The target is the purine-binding chemotaxis protein CheW from Cyanobacteriota.

Target sequence: MNSSAITIPSHRLQKNQGTPYLKVQFGGQRIFAALPMGFVQEVLVLPVRQLTPMPNKPSCLLGLTNRRSRVLWVVDLAHLLGLGRLPANVQQHSVVITQIGSLPLGLALQQVDGITWIPPQDVQAVPSNLAPGLLPYLVGCCVQSQELLMLLDVMAIARSPVLHAE

Starting minibinder sequence: SIEAGWREIFRQVFNLFIEDTKEEFEEELAELRQQLDESGEYSEEEKAEFVEEFRKQFAQQLKQNFKDFLAGMAAARPVIVKWIAAQ

All structures and binding effects here are predictions, drawn from modelled interfaces rather than measurements.

The first candidate is D20G, in the binder's first helix, where Asp20 forms a salt bridge with target Arg67 and a hydrogen bond to the backbone of target Arg68. Incorporating D20G is predicted to reduce affinity. Glycine makes no lasting contact, and the neighbouring bridge from binder Glu19 to target Arg49 also goes. Losing a carboxylate suited to this basic loop probably explains the drop, and Asp20 stays.

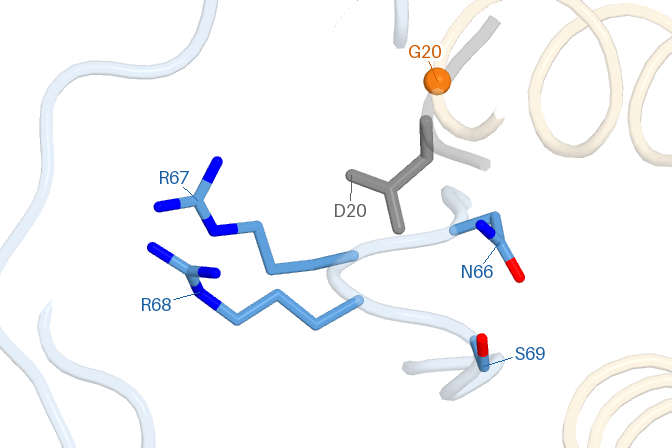
D20G beside target Asn66, Arg67, Arg68 and Ser69, with the old side chain gray, the new one orange and target residues blue. These views use one predicted model apiece and draw its polar contacts as dashes; the text counts only contacts that most of the models share.

In the second helix, M73I replaces a methionine resting against target Leu64 and Val71. This makes the binder a worse partner in the model. Isoleucine only grazes those residues, and the Glu19 bridge again disappears. The shorter, branched side chain seems to lack methionine's reach.

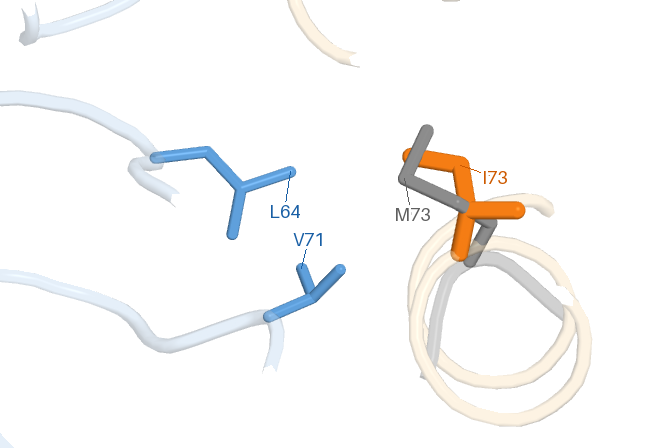
M73I with target Leu64 and Val71.

A76V alters an alanine one turn along, which just brushes target Leu64 and Trp73. The computed effect is favorable. Valine sits properly against both, and binder Glu27 gains a salt bridge to target Arg68. The added methyl groups likely fill spare room on this hydrophobic strand surface, and the candidate becomes the parent.

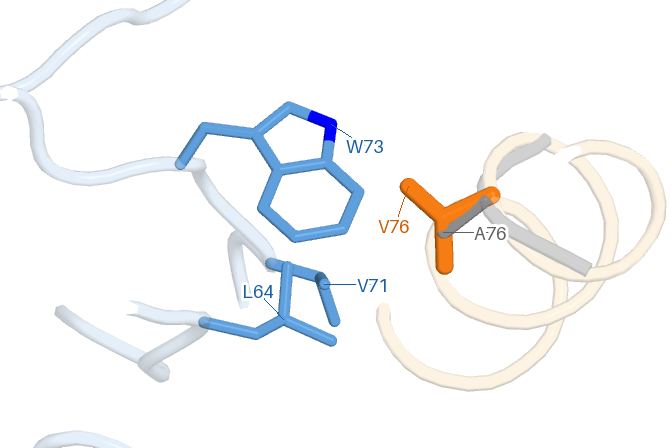
A76V with target Leu64, Val71 and Trp73.

D20E lengthens the aspartate that engages target Arg67 and the Arg68 backbone. One would expect this variant to bind about as tightly as the parent. Glutamate lies against Arg67 without the salt bridge, hydrogen bonding to target Asn66 and the backbones of Arg68 and Ser69. Binder Phe69 gains a backbone hydrogen bond to Ser69, while Glu27 loses its bridge. The exchanges apparently cancel, so the parent stands.

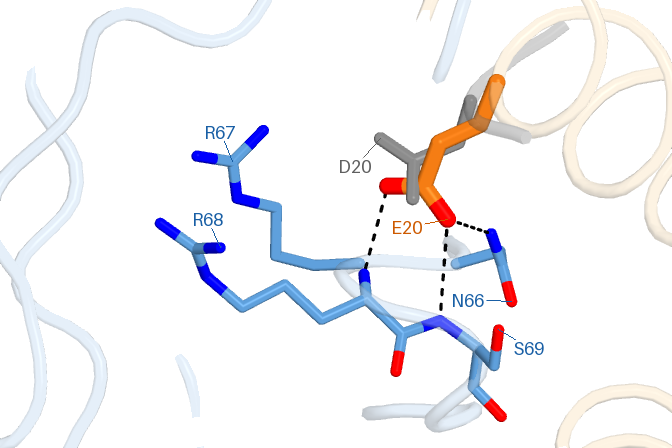
D20E with target Asn66, Arg67, Arg68 and Ser69.

I9F puts an aromatic ring early in the first helix, where Ile9 leans on target Met54. The substitution greatly weakens predicted binding. No reliable docking emerges, so there are no new contacts to interpret, though the ring may be too bulky for the site.

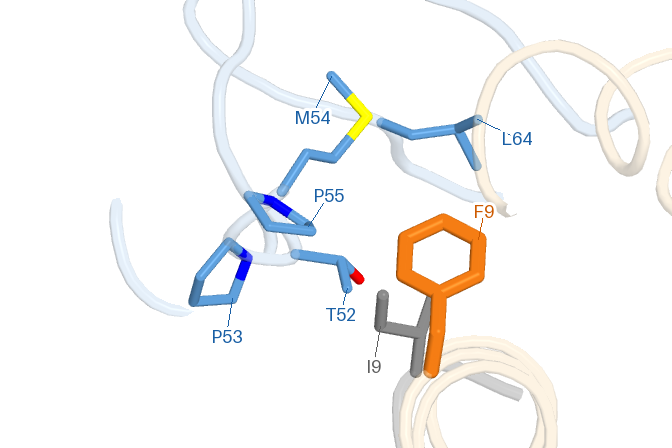
I9F near target Thr52, Pro53, Met54, Pro55 and Leu64.

E24M removes the charge from a first-helix glutamate lying against target Arg68. Predicted affinity afterwards is essentially unchanged. Methionine lies against the same arginine, suggesting that this contact needs no negative charge. The parent keeps Glu24.

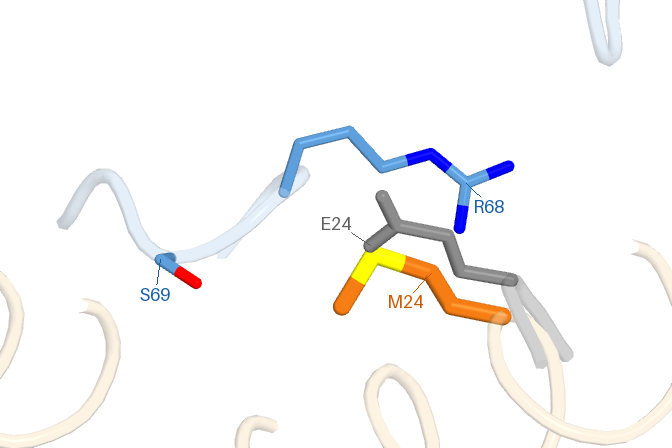
E24M with target Arg68 and Ser69.

At the binder's C-terminus, Q87N shortens a glutamine that rests on target Pro55. Incorporating it should not appreciably alter computed affinity. Asparagine keeps the proline contact, so either amide seems adequate, and Gln87 stays.

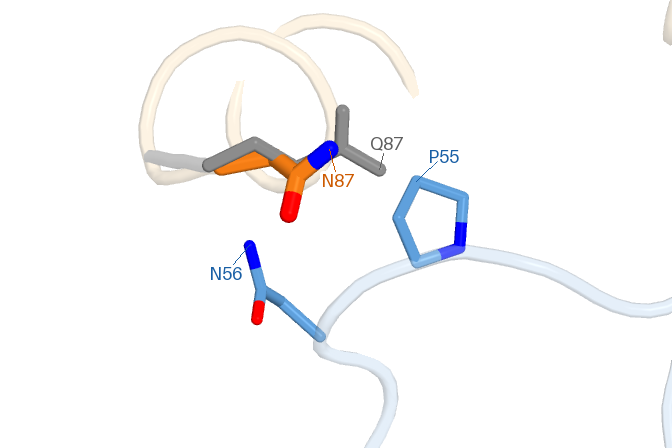
Q87N with target Pro55 and Asn56.

V76F enlarges the valine now seated against target Leu64 and Trp73. The model has this binder holding the target far worse. Phenylalanine retains both neighbours and reaches target Val71 and Leu72. Binder Val13 also meets Val71, while Lys82 loses contact with target Glu166. The broader footprint does not explain the loss, but a site with room for valine may accommodate a ring only with strain.

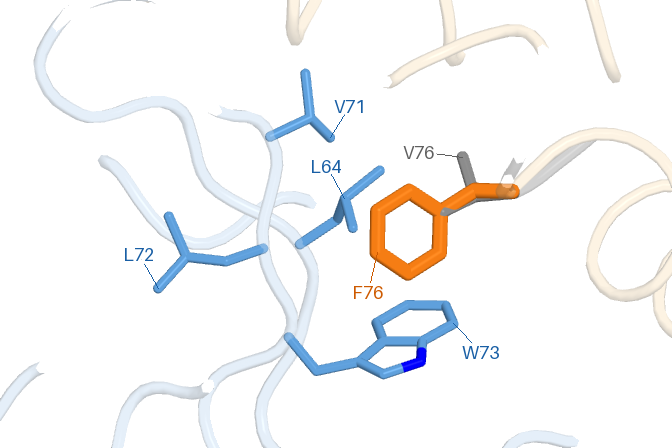
V76F with target Leu64, Val71, Leu72 and Trp73.

I18P changes a first-helix isoleucine that has no persistent contact with the target. The predicted effect is strongly unfavorable. Proline makes no contact either, yet Asp20 loses its bonds to target Arg67 and Arg68, and Glu27 loses its bridge. A new backbone hydrogen bond between binder Phe69 and target Ser69 does not compensate. Proline cannot donate a helical hydrogen bond, and probably distorts the segment presenting these acids.

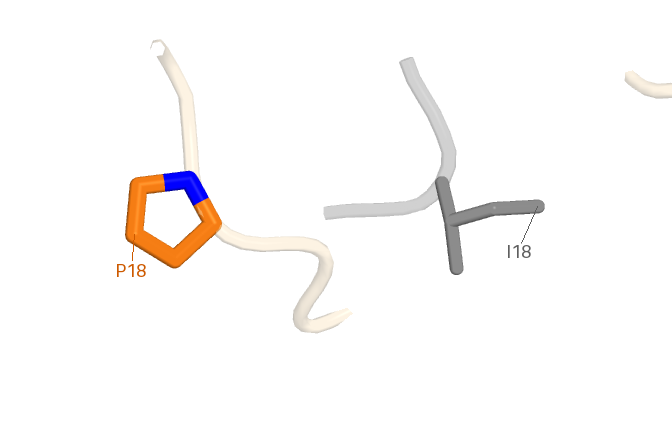
I18P, with the old binder laid onto the new pose and no target residue close enough to draw.

A86E adds an acid at the end of the second helix, where Ala86 skims target Asn56. One would expect binding about as tight as the parent's. Glutamate stays just as peripheral, apparently finding no partner for its charge, and is not carried forward.

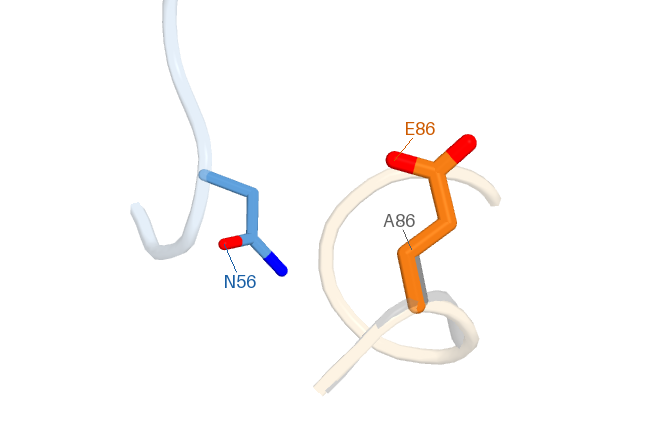
A86E with target Asn56.

V13H replaces a first-helix valine nestled against target Thr52 and Leu64. This sharply weakens modelled binding, and the complex no longer settles into a trustworthy arrangement. A larger, polar imidazole is plausibly a poor fit where a compact hydrocarbon sat.

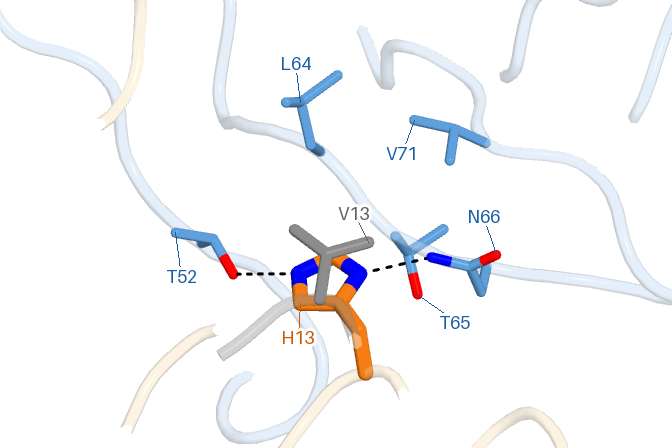
V13H near target Thr52, Leu64, Thr65, Asn66 and Val71.

D20Y exchanges the aspartate bonded to target Arg67 and the Arg68 backbone for an aromatic residue. Predicted affinity is greatly reduced. Tyrosine lies against Arg68 but makes neither polar bond. Glu27 loses its bridge, and Lys82 loses both its contact and its salt bridge with target Glu166. Together with glycine and glutamate, this suggests the loop needs a carboxylate here, for which bulk is no substitute.

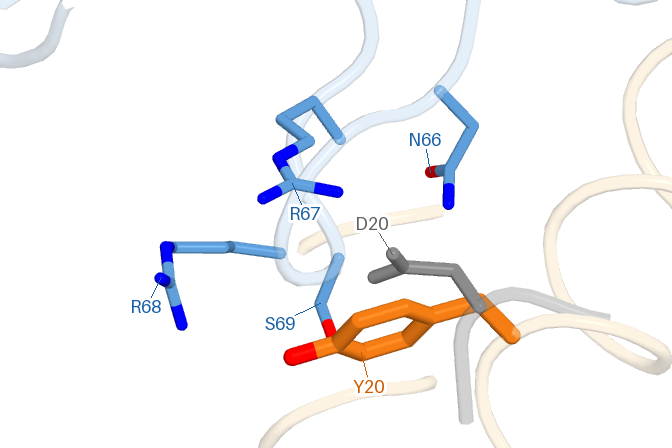
D20Y with target Asn66, Arg67, Arg68 and Ser69.

E24Q turns the glutamate alongside target Arg68 into its amide. Incorporating it is predicted to boost affinity. Glutamine preserves the contact, and Asp20 now also nestles against target Arg67. Neutrality alone cannot be the reason, since methionine brought no gain. A long, uncharged but polar side chain may sit best among the binder's surrounding acids. This candidate becomes the parent, carrying A76V with it.

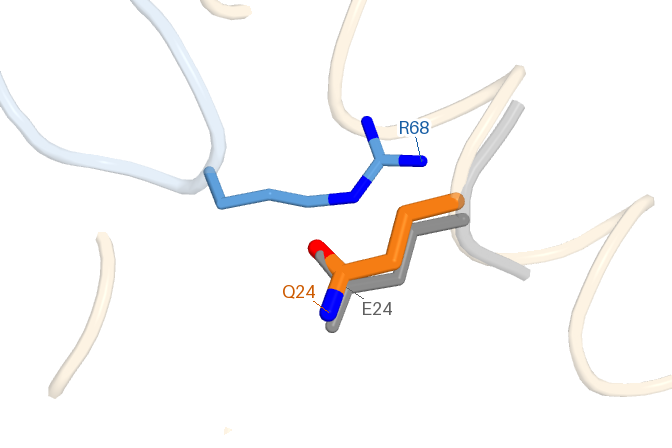
E24Q with target Arg68.

Q24D swaps that glutamine, still against target Arg68, for a shorter acid. The modelled binder now holds the target less well. Aspartate makes no consistent contact, Asp20 and Glu27 lose their bridges to Arg68, and Asp20 no longer lies against Arg67. Binder Val79 and Ile84 pick up target Trp73 and Pro55, respectively, without offsetting this. Reach probably matters, as all the longer residues tried here touch Arg68. Gln24 stays.

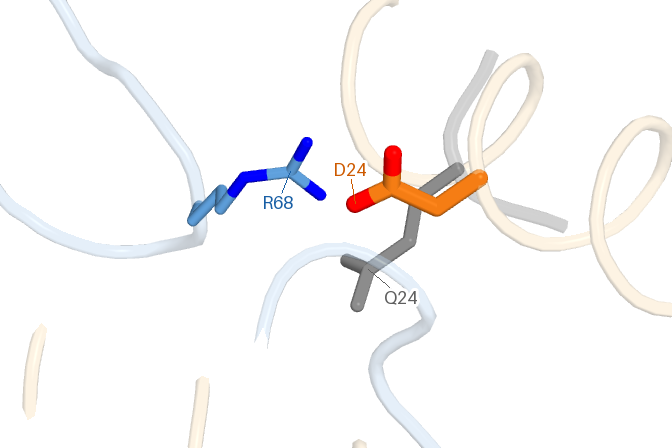
Q24D with target Arg68.

Y42F removes the hydroxyl from a binder loop tyrosine that makes no regular target contact. The calculation shows essentially no effect. Phenylalanine likewise stays clear of the target, as suits a position outside the interface, and the parent is retained.

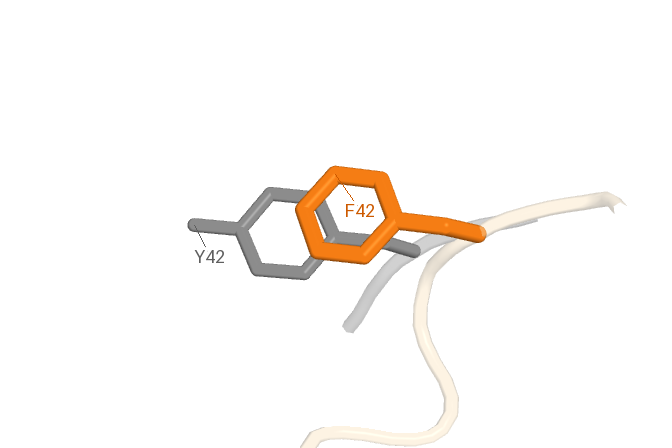
Y42F, with no target residue close enough to draw.

M73G strips away the methionine side chain, which in this parent touches target Val71. One would expect this variant to bind far more weakly. The model finds no dependable placement for it. Glycine offers no hydrophobic surface and tends to loosen helices, and either could contribute. As with isoleucine, a shorter residue fails to replace methionine.

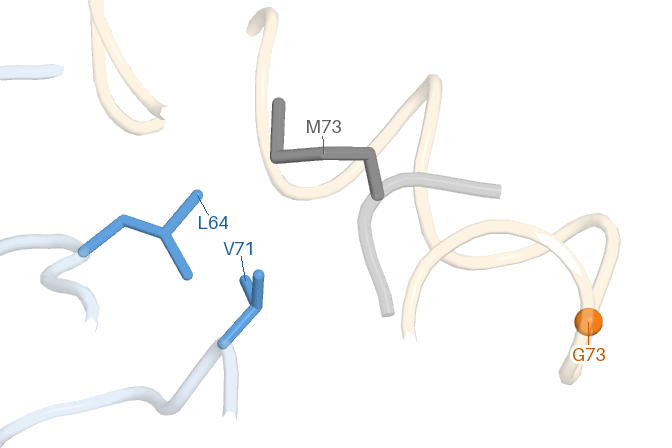
M73G laid onto the earlier design's pose, with target Leu64 and Val71.

L16T introduces a smaller, polar residue where first-helix Leu16 meets target Gln50. This leaves predicted binding much as it is. Threonine keeps the contact, binder Glu19 gains a hydrogen bond to Gln50, and Met73 regains target Leu64. With a polar neighbour, this position seems not to require leucine, but there is no net gain and Leu16 stays.

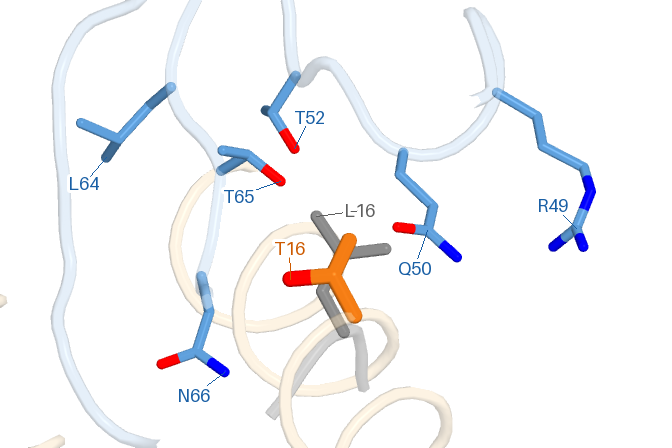
L16T near target Arg49, Gln50, Thr52, Leu64, Thr65 and Asn66.

The best design overall carries A76V and E24Q. It is predicted to bind far better than the starting minibinder, with a confidently modelled interface.

Final sequence: SIEAGWREIFRQVFNLFIEDTKEQFEEELAELRQQLDESGEYSEEEKAEFVEEFRKQFAQQLKQNFKDFLAGMAAVRPVIVKWIAAQ

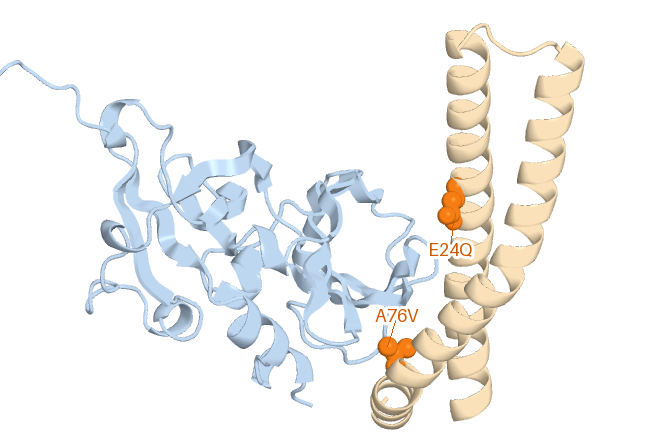
The final complex, with the target pale blue, the binder pale orange and the side chains that differ from the start shown as orange spheres.

The predictions favor closely fitted hydrophobic side chains over the target's Met54, Leu64, Val71 and Trp73. On the binder, that means aliphatic residues like Ile9 and Val13, the long, flexible Met73, and valine at 76, where alanine seems too small and phenylalanine too large. Binder Phe17, Phe69 and Ile80 also line the interface, as does Trp83, which spans target Met54, Asn56, Lys57, Pro58, Leu61 and Trp73, although none was varied.

At the target's Arg67 and Arg68 loop, the models favor a carboxylate at binder position 20 and a long side chain at 24, with glutamine the best of those tried. Binder Glu23 and Glu27 add salt bridges to Arg68, while Glu19 pairs with target Arg49 and Lys82 with target Glu166. Positions 16, 42, 86 and 87 tolerate the substitutions tried without benefiting. The predictions argue against rings at 9, 13, 20 and 76, shorter residues at 24 and 73, glycine at 20, and proline at 18, within the helix that presents the binder's acids to the target.